# Shaping a nanobody around a helical tryptophan

A tryptophan, the largest side chain a protein has, sits in a helix of our target, a DUF3553 domain-containing protein from a Chloroflexota bacterium. The binder is a 119-residue nanobody.

Target: MTKYIWRVKTRLPERYLTPCKVLARGKMNTCLVEFEDGYQVTTSRNYVMKWETMQRKLAKRSLKKSDISKNSNA

Starting nanobody: QVQLQESGGGLVQAGGSLRLSCAASGSTVIFSMMGWYRQAPGKLRELVAAINARGYTYYADSVKGRFTISRDNAKNTVYLQMNSLKAEDTAVYYCNALDSSLGGEYVYWGQGTQVTVSS

This is the structural model for those sequences.
């Protein structure tokens, strides 16, 4: 089963970046999501992301000095 | 400003163990995710392990059962316990930290520590 991650802080912020599963897809970009503790929510598919996609995103940003430079000048 | 410093790398015989540490300075925030990546010469950098602020862990398949990631939020430090090391684990290991408290996602990286596994 494909592993997903909860990718937003604006809904269920306590679950941000925790693993979850997509159990079913609905109409109009909705899906049923289950977290490892069994909690389920029907939500937008935009609020989850495949873990593999997240790991590649984070790895790619690690080599951009401009992004690091912005943070280090604060 | 945030700085990440890895330590604990070195030369080790196959089958041995190492423990990497990565301490963050310059911030008191709890990072949303901290992780370890590695890059061998001629290869793409790959995720080894990651851990979120609540302690959920993620591992590459190649290290499951051998490596354990942990973090100490009070010390702003992430650890990687590496057991049953193999030659294929030879790489430069980098830690990173994701700060998402500023309305965006900002990633900080350490300079890396060399791990060399000899037969």
């Amino acid at each position: 089963m494909t592993k997903y991650i909860w990718r937003v802080k604006t809904r269920l912020p306590e679950r941000y970046l925790t693993p979850c599963k997509v159990l079913a897809r609905g109409k109009m970009n909705t899906c049923l999501v289950e977290f490892e503790d069994g909690y389920q929510v029907t939500t937008s598919r935009n609020y989850v992301m495949k873990w593999e996609t997240m790991q590649r995103k984070l790895a790619k940003r690690s080599l951009k000095k401009s992004d690091i430079s912005k943070n280090s000048n604060a | 400003q945030v700085q990440l410093q890895e330590s604990g790398g070195g030369l080790v015989q196959a089958g041995g163990s190492l423990r990497l540490s990565c301490a963050a300075s310059g911030s008191t925030v709890i990072f949303s995710m901290m992780g370890w990546y590695r890059q061998a010469p001629g290869k793409l950098r790959e995720l080894v392990a990651a851990i979120n602020a609540r302690g959920y862990t993620y591992y590459a398949d190649s290290v499951k059962g051998r490596f354990t990631i942990s973090r100490d939020n009070a010390k702003n430090t992430v650890y990687l316990q590496m057991n049953s090391l193999k030659a294929e684990d030879t790489a430069v290991y980098y830690c990173n930290a994701l700060d998402s408290s500023l309305g965006g996602e900002y990633v900080y990286w350490g300079q890396g520590t060399q791990v060399t596994v000899s037969s």

That tryptophan is target W51. Numbering runs sequentially along each chain, with no antibody scheme. Every structure and verdict here is a prediction, untested by experiment. Each variant mutates the working design, the best nanobody so far, and is compared with it.

## 1. What does S100W do?

In CDR3, S100 touches target K9 and Y16, and its backbone hydrogen-bonds to K9.

Result: The mutation is computed to be unfavorable and is dropped. No reliable pose emerges, perhaps because tryptophan is too bulky here.

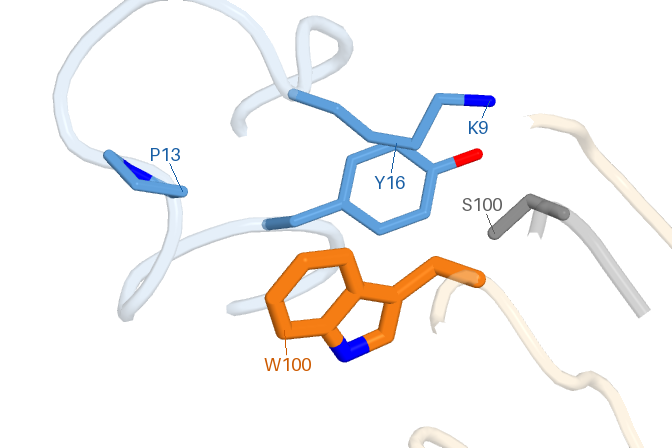
S100W beside target K9, P13 and Y16, with the old side chain gray, the new one orange and the target's residues blue. Here and below, any dashes link polar atoms that lie close in one sampled model; the discussion ignores those that don't recur across predictions.

## 2. How does S32D fare?

S32, in CDR1, rests against target Y16.

Result: The change is computed to be neutral, so the working design stays. D32 keeps Y16 and forms a salt bridge with target K9, but binder S100 stops packing against K9, possibly offsetting the gain.

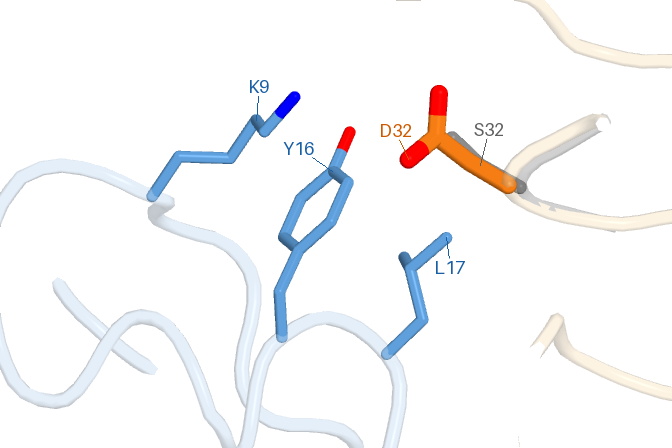
S32D with target K9, Y16 and L17.

## 3. What about Y58F with S101T?

Y58, in CDR2, touches target K3 and W51 and hydrogen-bonds to the L17 backbone. S101, in CDR3, only grazes target K9.

Result: This pair is also computed to be neutral and is set aside. F58 gives up the hydrogen bond and lies against target I5, P19 and W51, apparently an even trade. T101 stays marginal.

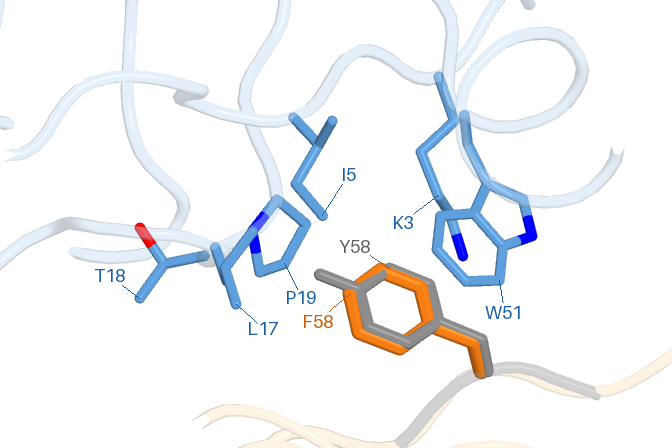
Y58F with target I5, L17, P19 and W51.

## 4. What happens when S32D joins Y58F?

Again, S32 starts against target Y16, and Y58 against target K3, W51 and the L17 backbone.

Result: The combination is computed to be favorable and becomes the working design. D32 touches Y16 without a salt bridge, while F58 meets target K3, I5, P19 and W51. That largely nonpolar patch may suit phenylalanine, but neither mutation helped in its earlier variant, so neither earns sole credit.

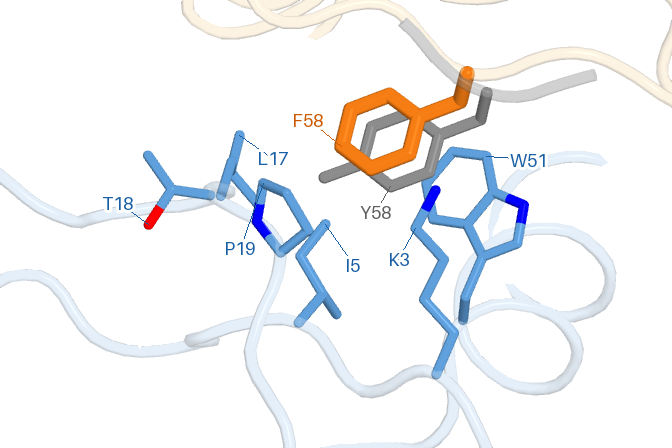
Y58F with target K3, I5, P19 and W51.

## 5. What does M33E do?

M33, in CDR1, lies against target L17 and W51.

Result: Glutamate is computed to be unfavorable in this design, and methionine stays. The model finds no dependable pose, possibly because a charge replaces a nonpolar contact.

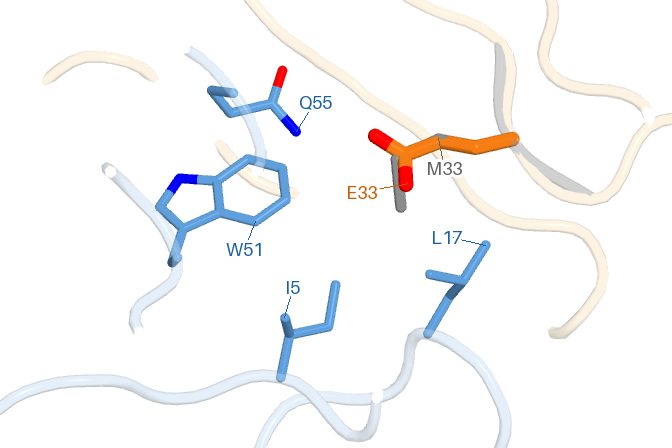
M33E laid onto the earlier pose, with target L17 and W51.

## 6. How do S100N and Y106R fare?

S100 now touches only target Y16. Y106, also in CDR3, has no consistent target contact.

Result: Together they are computed to be favorable, and both are kept. N100 touches target K9 and Y16, hydrogen-bonding to Y16 and, through its backbone, to K9. R106 finds no lasting partner. The compact amide is a plausible explanation, though it is never tested alone.

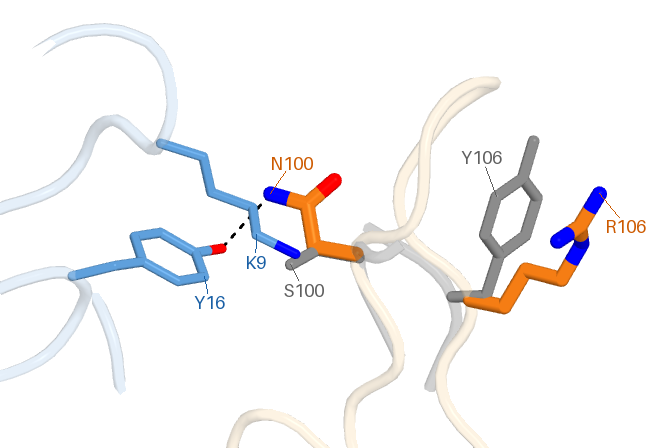
S100N and Y106R, with target K9 and Y16.

## 7. What about M33W with Y56K?

M33 contacts target L17 and W51, while Y56, in CDR2, covers target T18 and P19.

Result: This variant is computed to be strongly unfavorable and is discarded. It has no reliable pose. Crowding at 33 or losing the ring at 56 could be responsible.

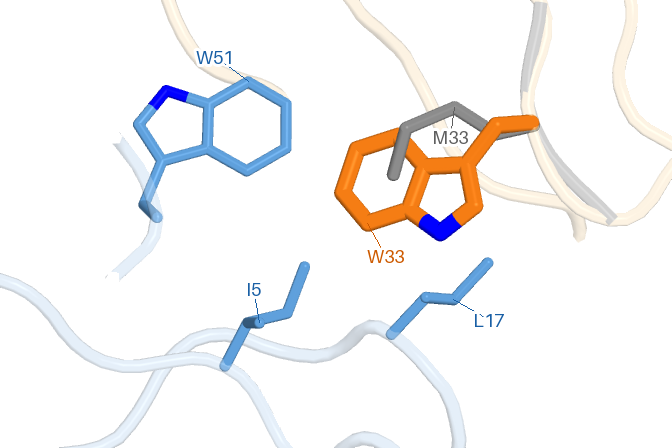
M33W laid onto the earlier pose, with target I5, L17 and W51.

## 8. What does F58A change?

F58 sits against target I5, P19 and W51.

Result: Alanine is computed to be highly unfavorable, so F58 remains. No trustworthy pose is found, suggesting that a methyl group cannot replace the ring's packing surface.

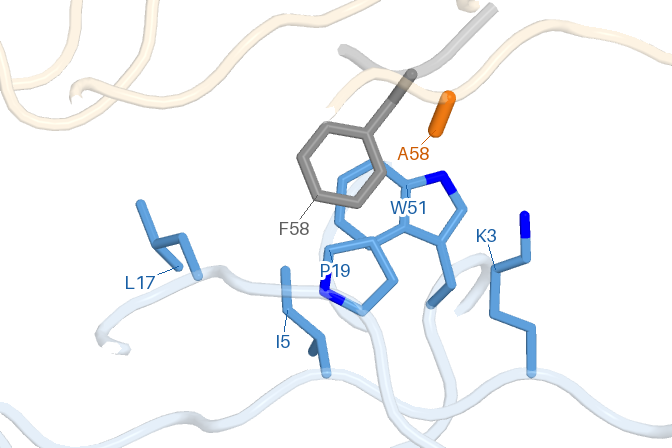
F58A with target I5, P19 and W51.

## 9. What does M33E do in the current design?

M33 still touches target L17 and W51, but the nanobody now carries N100 and R106.

Result: This time the mutation is computed to be favorable, and it is adopted. The pose shifts, and E33 forms a salt bridge with target R61. In the framework, Y37 hydrogen-bonds to the target L58 backbone, and L47 leaves target W51 and Q55 for L58. Glutamate seems to help when it can reach a positive partner, though the contacts don't explain how the CDR3 mutations allow this.

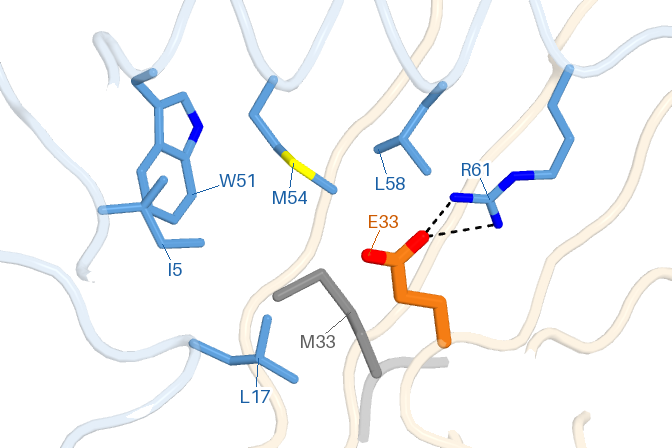
M33E with target L17, W51, L58 and R61.

## 10. How does V107Y fare?

V107, in CDR3, touches target R61.

Result: The swap is computed to be neutral and is not kept. Y107 retains R61 and reaches target K64, but contact with this flexible lysine apparently adds little.

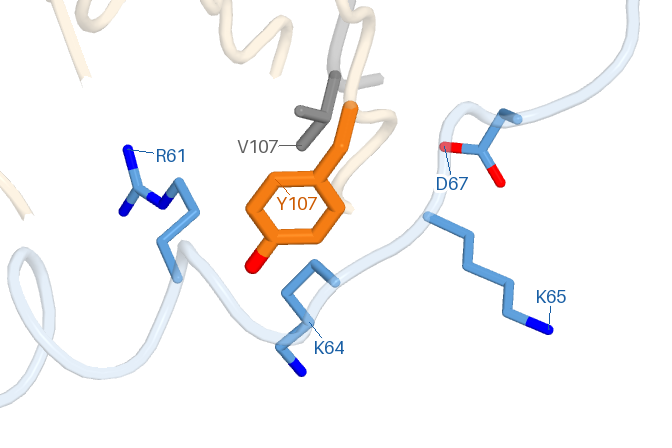
V107Y with target R61 and K64.

## 11. What about F58L?

In the current pose, F58 lies along the target helix at W51, M54, Q55 and L58.

Result: Leucine is computed to be strongly unfavorable and is dropped. It reaches only W51 and Q55, and binder E33 loses its salt bridge to target R61. A smaller, branched side chain probably cannot span the helix as the ring does.

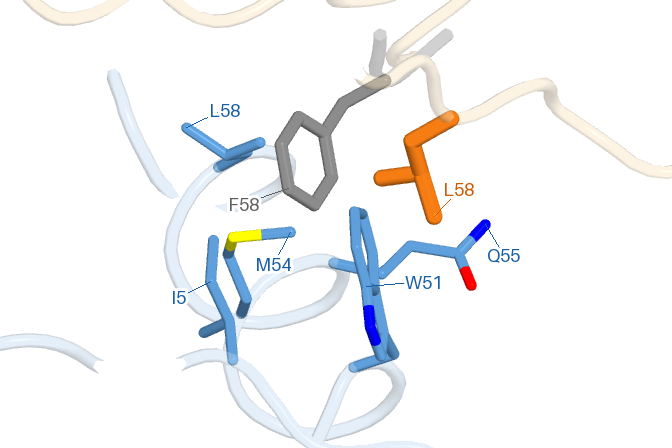
F58L with target W51, M54, Q55 and L58.

## 12. What do R54W and N96Q do?

R54, in CDR2, hydrogen-bonds to the backbone of target P13, E14 and Y16 and touches L17 and T18. N96, at the base of CDR3, hydrogen-bonds to target R61.

Result: Computed to be very unfavorable, the pair is discarded. No convincing pose remains. Tryptophan cannot donate hydrogen bonds as arginine does, and glutamine may overreach, but their effects cannot be separated.

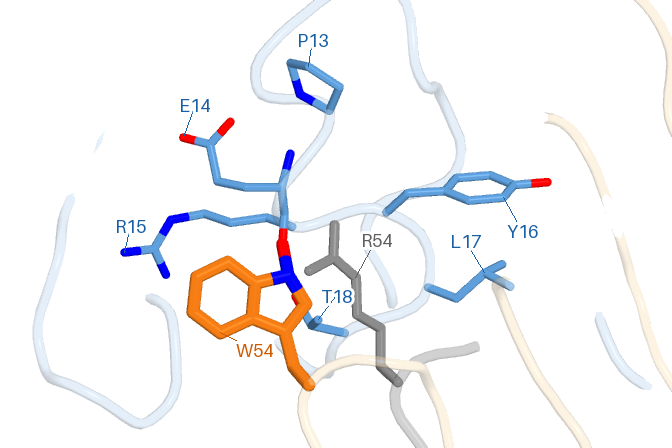
R54W with target P13, E14, Y16, L17 and T18.

## 13. How does N100L fare?

N100 hydrogen-bonds to target Y16 and, through its backbone, to K9.

Result: The mutation is computed to be strongly unfavorable, and N100 stays. The pose shifts, leaving L100 against target M54, while binder D32 and E33 lose their salt bridges. Leucine is similar in size to asparagine, so polarity probably matters here.

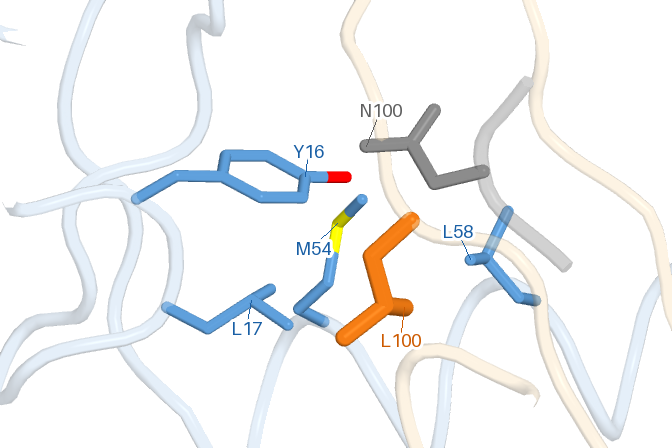
N100L with the old binder laid onto the new pose, showing target Y16, L17 and M54.

## 14. What does T57Y change?

T57, in CDR2, only brushes target W51.

Result: Tyrosine is computed to be unfavorable and is not adopted. It too just skims W51, while binder F58 loses that residue and E33 loses its salt bridge to target R61. The effect seems indirect, and the local contacts don't explain it.

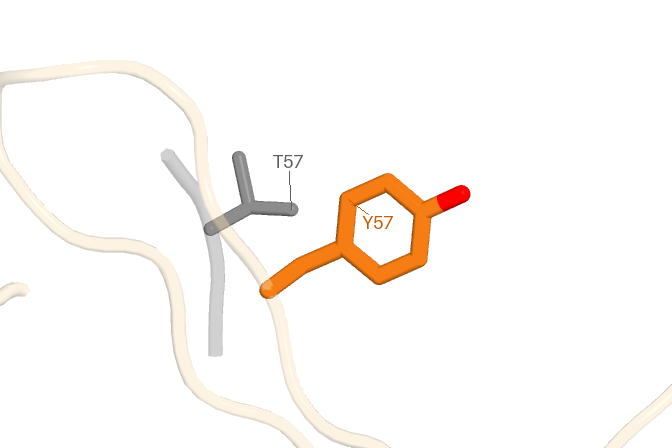
T57Y, with no target residue close enough to be drawn.

## 15. What about F58M with Y59P?

F58 spans target W51, M54, Q55 and L58, and the backbone of neighboring Y59 hydrogen-bonds to Q55.

Result: These mutations are computed to be highly unfavorable, and both are dropped. In a shifted pose, M58 touches target I5 and W51, P59 hardly makes contact, and binder K64 nears the like-charged target K3. Methionine lacks a ring and proline lacks a backbone NH, so either could be at fault.

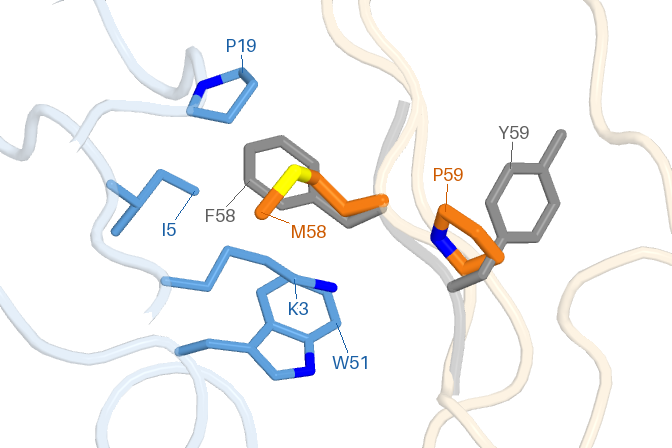
F58M and Y59P with the old binder laid onto the new pose, showing target K3, I5, P19 and W51.

## 16. What do D32E and F58Y do?

D32 forms a salt bridge with target K9 and touches Y16. F58 covers the helix from target W51 to L58.

Result: The variant is computed to be strongly unfavorable and is set aside. The pose moves. E32 keeps its partners and adds target L17, but Y58 holds only target Q55. The hydroxyl may fit poorly against the helix, although the longer acid could also drive the shift.

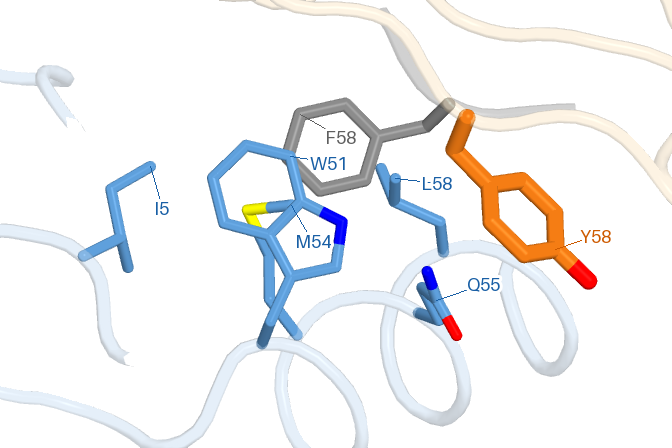
F58Y with target W51, M54, Q55 and L58.

## 17. How does N52T fare?

N52, in CDR2, touches target L17 and hydrogen-bonds to its backbone.

Result: Threonine is computed to be favorable and is kept. T52 retains the packing without the hydrogen bond, and binder R54 loses some backbone bonds. However, E33 gains target L17, M54 and a salt bridge with K57. The shorter side chain may let E33 settle closer.

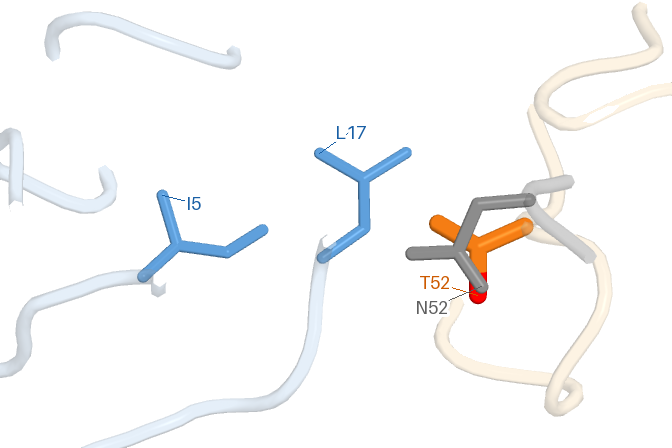
N52T with target I5 and L17.

## What the target wants

The best design carries S32D, M33E, N52T, Y58F, S100N and Y106R. Its interface is confidently predicted and is computed to be far more favorable than the starting one.

Final nanobody: QVQLQESGGGLVQAGGSLRLSCAASGSTVIFDEMGWYRQAPGKLRELVAAITARGYTFYADSVKGRFTISRDNAKNTVYLQMNSLKAEDTAVYYCNALDNSLGGERVYWGQGTQVTVSS

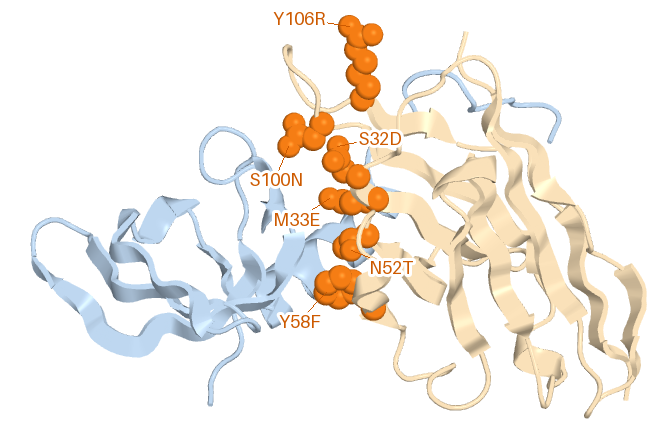
The final complex, with the target pale blue, the binder pale orange and the mutated side chains as orange spheres.

The predictions favor phenylalanine at binder position 58, spanning target W51, M54, Q55 and L58, with framework Y37, L47 and W109 farther along the helix. They favor acids facing positive charges: D32 toward target K9 and, in the later designs, E33 toward target K57 and R61. Position 100 suits a compact polar residue near target K9 and Y16, and position 52 suits threonine against target L17.

They disfavor alanine or leucine at 58, tryptophan or leucine at 100, and tyrosine at 57. Binder R54, Y56, Y59 and N96 also look worth keeping, though each is only ever replaced as part of a pair.